Editing a minibinder against a Brevundimonas response regulator

The starting design is a 64-residue minibinder with two helices joined by a loop. It lays its first helix across the target, a two-component response regulator from Brevundimonas, whose sequence here may cover just one domain. All structures and binding effects below come from computation, not measurement.

Target sequence: MRVLVVEDETLVLFTLEAELTRAGFEVVMASDPAGARARLDEEGADLSGLVVDLNLSAEETGFDVSRHARTVNPDVTVIYISGNDPSQWADQGVKDSVFFAKPVLSAEVAKALQSRIG

Starting design: QSEKEKERELEREVTYEQQVAVEILLSYARKGNNKKYGLSPSSVKKLKKQRKRLKKRSKKLNKQ

The predicted pose of the binder on its target:
Amino acid sequence: MRVLVVEDETLVLFTLEAELTRAGFEVVMASDPAGARARLDEEGADLSGLVVDLNLSAEETGFDVSRHARTVNPDVTVIYISGNDPSQWADQGVKDSVFFAKPVLSAEVAKALQSRIG
Amino acid sequence: QSEKEKERELEREVTYEQQVAVEILLSYARKGNNKKYGLSPSSVKKLKKQRKRLKKRSKKLNKQ
């Protein structure tokens, strides 16, 4: 099972990658929306999951990334992580997505991916 | 105050997870074998600042 993690903070990206790898996922990483889009264009059809931080420092948002992911693979599991309240996710989140407010343990993200991918 | 206690415990667990991670990343930077995570001198400086913040946060969370 291959998943893309989009996070611009190296510490957070490392913790997610490490735990998802431990959980048996093949992890692809991007640090911004442009990098995420490139990975989606290259191999997005083979991605089972997307984990995207909504607090990226760019004009494109995590919602832009998730919408693009769903055009490439309509069945991709989407998980959002945010330091903000869930109101934007309620308005802009892709259908059947999961939202985690920070702080969140990387193990909880991995559990959510495992339960929804399949 | 069960919900507040659960939130504080969650914060402790996340803080510990990040403390472990930052030490591993700084170890990779010292060995010079970490292109996977893009550890430039500026990102190493940021990681050292995060390490200090995490230690202070851990002390505050463990005060009771």

On the binder's first helix, Leu10, Glu13 and Val14 cover a nonpolar target loop made of Pro103, Val104 and Leu105, while binder Glu17 hydrogen-bonds to target Ser106. Further along, Gln18, Ala21, Val22, Ile24 and Leu25 meet a target helix around its Leu11 and Phe14. The binder's loop reaches target Glu17 and Met29 through Lys36 and Tyr37, and its second helix offers Gln50 to target Glu9. Each new design is built on, and compared with, the best so far, called the incumbent.

The first design combines Val14Met, Leu25Val and Tyr37Ser. Val14 rests on the target's nonpolar loop, Leu25 on target Thr10, Leu11 and Phe14, and Tyr37 on target Phe14 and Met29, with a hydrogen bond to target Glu17. This variant is predicted to bind far less tightly than the incumbent. Met14 keeps the loop contacts, but Val25 holds only target Phe14, and Ser37 loses the hydrogen bond. The binder shifts, bringing its Glu17 near the like charge of target Glu19. Shrinking two side chains around target Phe14 may undermine the fit.

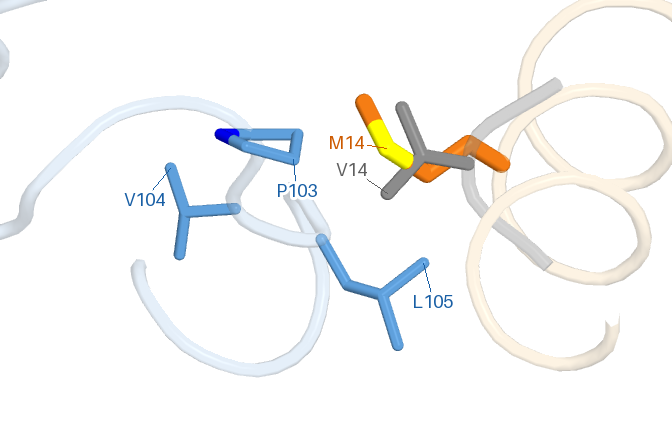
Val14Met beside target Pro103, Val104 and Leu105, with the old side chain gray, the new one orange and target residues blue. Throughout, dashed lines are the polar contacts of just the one model drawn; the text counts only contacts that most of the models share.

Ala21Gly removes a first-helix methyl group that sits against target Phe14. In the modelled complex, this variant binds more favorably and becomes the incumbent. Gly21 only grazes target Leu11, Phe14 and Thr15, while binder Tyr28 now meets target Phe14. The extra room may let the helices settle together better.

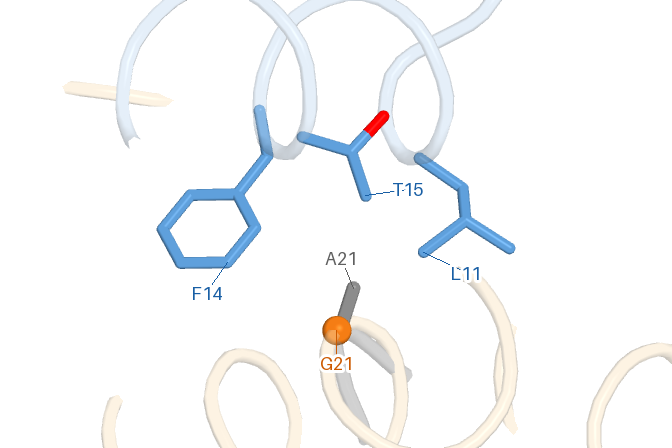
Ala21Gly with target Leu11, Phe14 and Thr15.

Leu25Phe puts an aromatic ring where leucine now contacts target Leu11 and Phe14. Predicted affinity falls steeply. The binder can no longer be placed reliably, so there are no new contacts to read. This site plausibly needs leucine's particular size and shape, beyond being nonpolar.

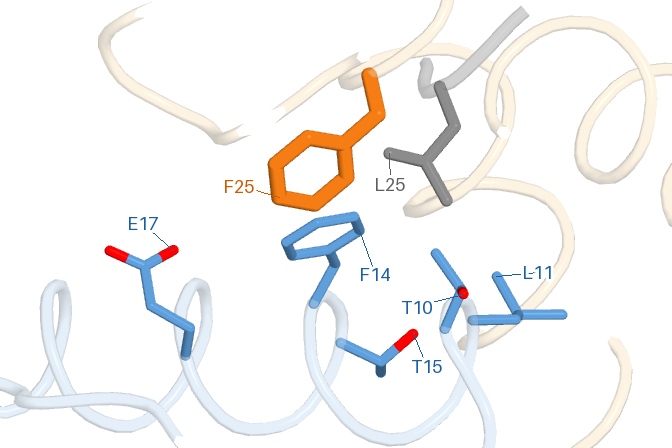
Leu25Phe with target Thr10, Leu11, Phe14, Thr15 and Glu17.

Next come Leu10Phe, Leu25Met and Leu39Lys. Leu10 lies on target Pro103 and Leu105, Leu25 on target Leu11 and Phe14, and the loop's Leu39 brushes target Thr10. The variant is expected to bind much less tightly than the incumbent, and its position on the target is uncertain. Losing Leu25 is a reasonable suspect, though the edits cannot be separated.

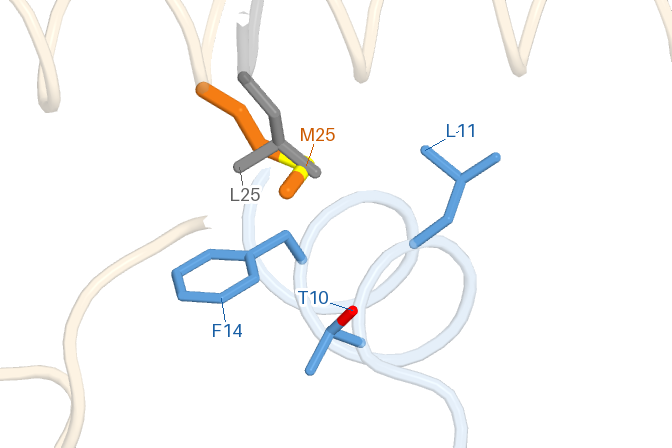
Leu25Met with target Thr10, Leu11 and Phe14.

Tyr16Ala trims a first-helix ring that has no lasting contact with the target. The variant is modelled to bind about as favorably as the incumbent, which stays. Alanine makes no stable contact either, suggesting that this position contributes little.

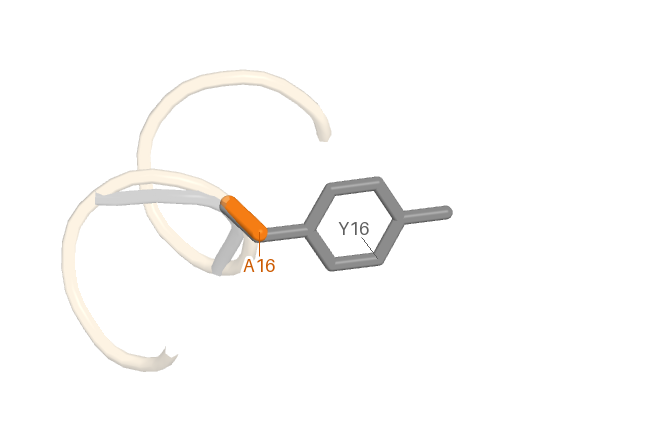
Tyr16Ala, with no target residue near enough to draw.

Glu13Ala shortens a first-helix side chain that leans on target Leu105. Computed affinity is roughly preserved, and the edit is not kept. Alanine still reaches that leucine, so the contact probably depends on carbon near the backbone and has little use for the charge.

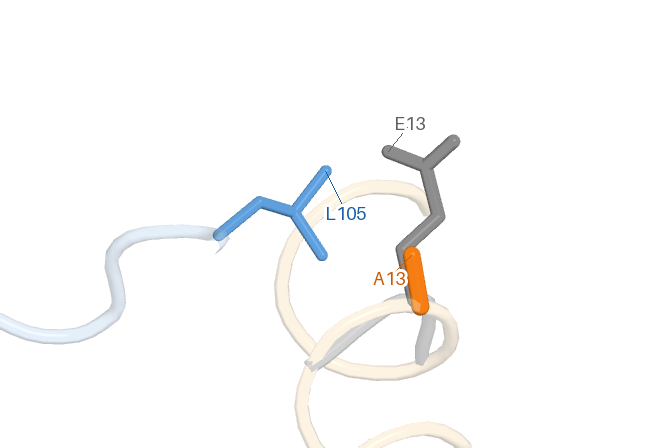
Glu13Ala with target Leu105.

Lys63Ser changes the binder's tail, which does not consistently touch the target. This variant is predicted to bind about as tightly as the incumbent and is set aside. Serine also finds no partner, which likely explains the result.

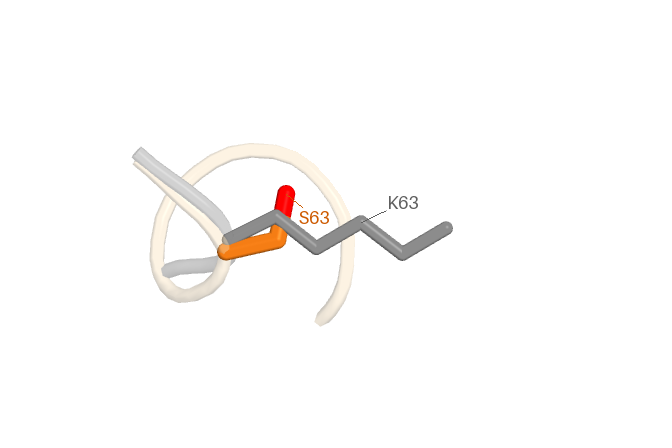
Lys63Ser, with no target residue within drawing range.

Another design joins Glu17Lys, Leu25Val and Leu54Phe. Binder Glu17 lies against target Thr15 and hydrogen-bonds to the backbone and side chain of target Ser106. Leu25 contacts target Leu11 and Phe14, and second-helix Leu54 skims that same Leu11. Modelled binding is far less favorable than the incumbent's, with no dependable arrangement of the complex. Lysine cannot accept hydrogen bonds as glutamate does, and valine has less reach than leucine, so either could contribute.

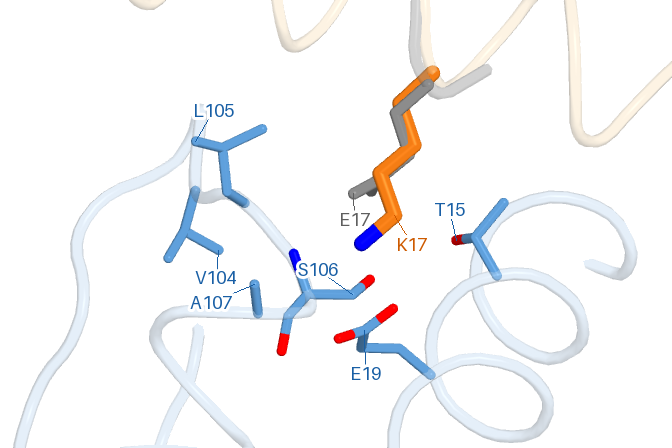
Glu17Lys, overlaid on the earlier design's pose, with target Thr15, Glu19 and Val104 through Ala107.

Val14Ile, Gly21Trp and Tyr37Ser arrive together. Val14 sits on the target's nonpolar loop, Gly21 lies close to the target helix, and Tyr37 touches target Phe14, Glu17 and Met29. Predicted affinity drops sharply, and no trustworthy placement emerges. Tryptophan probably crowds a spot where even removing a methyl helped, although the other edits may add to the cost.

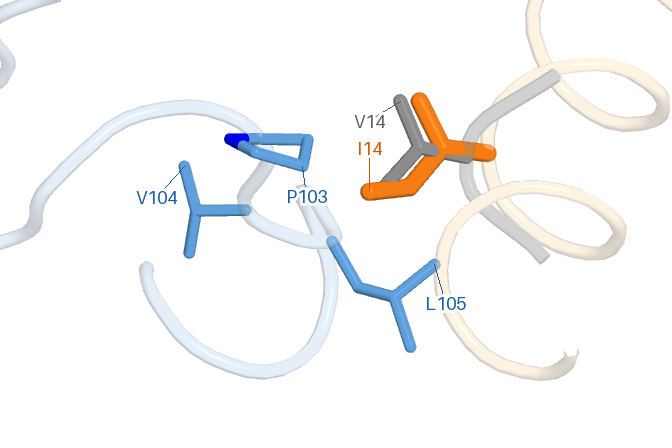
Val14Ile with target Pro103, Val104 and Leu105.

The next design carries Glu13Arg, Tyr28Thr and Tyr37Leu. Glu13 touches target Leu105, both tyrosines meet target Phe14, and Tyr37 also engages target Glu17 and Met29. The variant is computed to bind far less tightly than the incumbent. Arg13 keeps its contact, but Thr28 and Leu37 let go, and binder Lys36 loses both target Met29 and its salt bridge to target Glu17. The tyrosines may help hold the binder's loop in place.

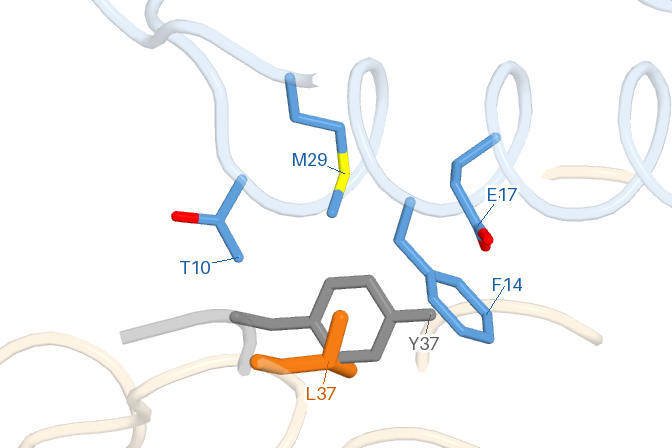
Tyr37Leu with target Thr10, Phe14, Glu17 and Met29.

Glu17Lys, Tyr37Lys and Leu47Gln replace the binder's hydrogen-bond partners for target Ser106 and Glu17, plus a second-helix leucine that just reaches target Leu11. This variant is modelled to bind much less favorably than the incumbent. Where it would sit is unclear, but disturbing polar anchors on both sides of the interface is a plausible cause.

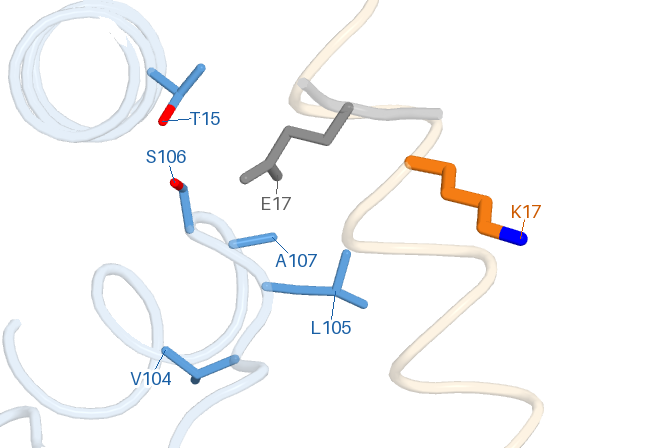
Glu17Lys, overlaid on the earlier design's pose, with target Thr15 and Val104 through Ala107.

Leu10Tyr, Glu13Ala and Lys59Arg follow. Leu10 covers target Pro103 and Leu105, Glu13 shares the latter, and second-helix Lys59 has no regular partner. Expected affinity holds about level, so the incumbent remains. Tyr10 gives up target Pro103 but hydrogen-bonds to the backbone of target Leu105, a residue both it and Ala13 still press against. Arg59 stays free, and binder Tyr37 loses its packing against target Glu17. The gains and losses may cancel.

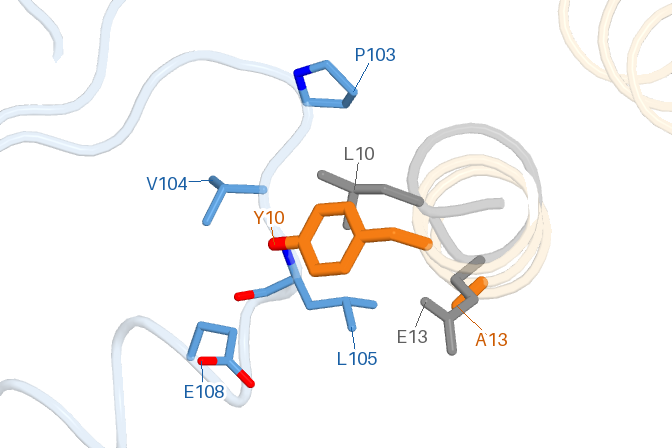
Leu10Tyr and Glu13Ala with target Pro103, Val104, Leu105 and Glu108.

Then come Ile24Val, Tyr37Lys and Gln50Arg. Ile24 and Tyr37 both touch target Phe14, Tyr37 hydrogen-bonds to target Glu17, and Gln50 hydrogen-bonds to target Glu9 while touching target Leu11. The variant is predicted to bind far less tightly than the incumbent. Val24 keeps its contact, and Lys37 and Arg50 form salt bridges to target Glu17 and Glu9, respectively. However, binder Lys36 loses its own bridge, and neither loop lysine covers target Met29. The new charge pairs apparently fail to repay the lost packing.

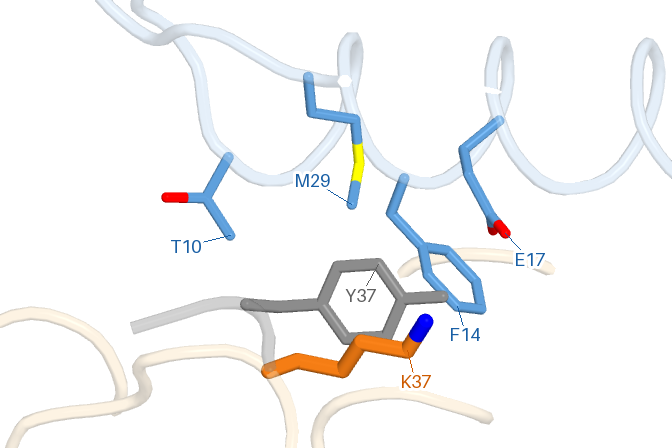
Tyr37Lys with target Thr10, Phe14, Glu17 and Met29.

Asn34Thr in the loop, with Ser43Lys and Lys55Arg in the second helix, changes residues that lack stable target contacts. In the modelled complex, this variant binds more favorably and becomes the incumbent. Only Lys43 reaches the target, lightly at Thr10, while binder Tyr28 and Tyr37 stop packing against target Phe14 and Glu17, respectively. These contacts do not explain the gain, and no single edit can be credited.

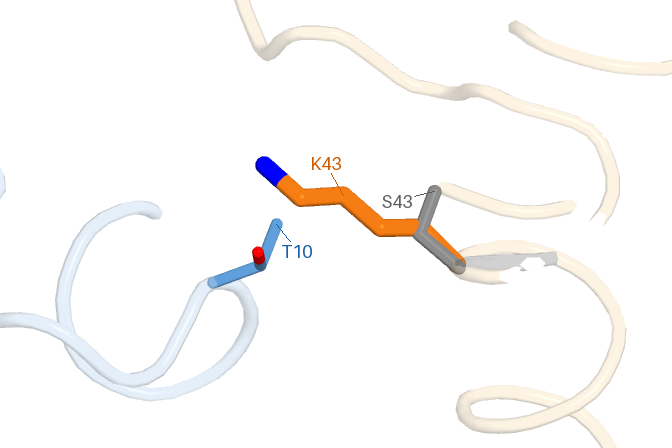
Ser43Lys with target Thr10.

Lys36Leu, Leu39Asn and Lys43Tyr replace the lysine that pairs with target Glu17 and rests on target Met29, along with two residues that graze target Thr10. Computed affinity falls a long way. Tyr43 settles against that threonine, but Asn39 loses touch and Leu36 only skims target Met29. The missing salt bridge is a likely contributor.

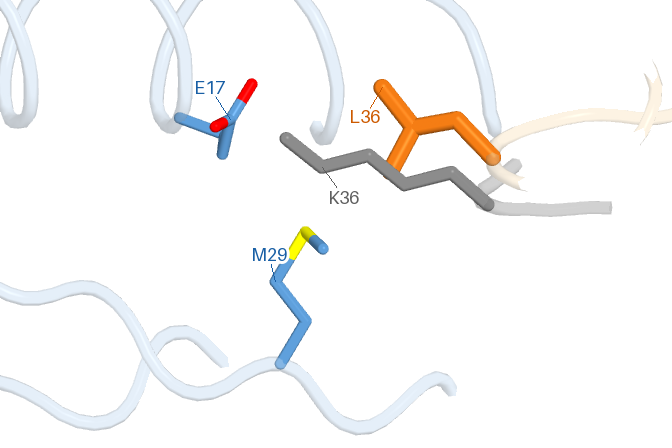
Lys36Leu with target Glu17 and Met29.

Glu13Val, Leu25Tyr and Tyr37Met alter, in turn, the contacts with target Leu105, with target Leu11 and Phe14, and with target Phe14, Glu17 and Met29. The variant is expected to bind much less tightly than the incumbent, and it has no well-defined position. Since position 13 tolerates alanine, suspicion falls more on the ring added at 25 and the ring removed at 37.

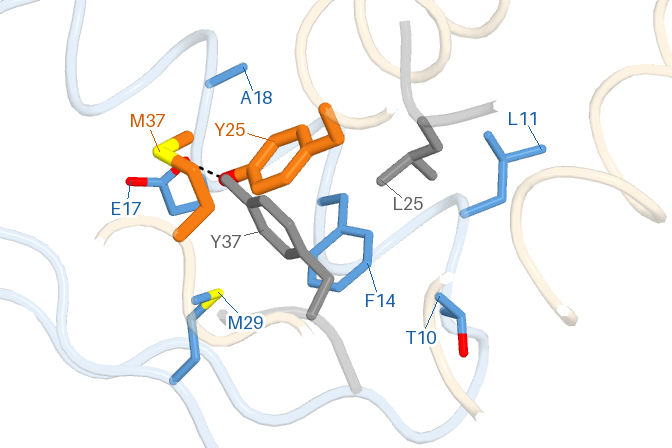
Leu25Tyr and Tyr37Met with target Thr10, Leu11, Phe14, Glu17, Ala18 and Met29.

The best design overall carries Ala21Gly, Asn34Thr, Ser43Lys and Lys55Arg. It is predicted to bind far better than the start, through a confidently modelled interface.

Final design: QSEKEKERELEREVTYEQQVGVEILLSYARKGNTKKYGLSPSKVKKLKKQRKRLRKRSKKLNKQ

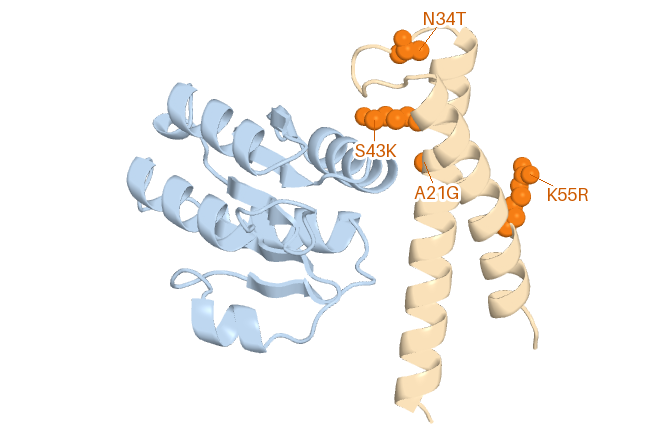
The final complex, with the target pale blue, the binder pale orange and side chains that differ from the start as orange spheres.

The predictions favor a binder that fits closely around target Leu11 and Phe14, with glycine at position 21 and leucine at 25, supported by Gln18, Val22 and Ile24. Positions 21 and 25 have the clearest evidence, because each is changed alone. Binder Leu10 and Val14 cover the target's nonpolar loop, where there is some freedom: alanine serves at 13, and tyrosine at 10 is tolerated alongside it.

The predictions also favor keeping the polar anchors: binder Glu17 for target Ser106, Gln50 for target Glu9, and Lys36 and Tyr37 for target Glu17 and Met29. Every design that replaces one fares far worse, though always with other edits present. Thr34, Lys43 and Arg55 are favored only as a set. The changes to avoid are bulk at 21, a different shape at 25, a reversed charge at binder position 17, and new salt bridges bought at the expense of the loop's existing contacts.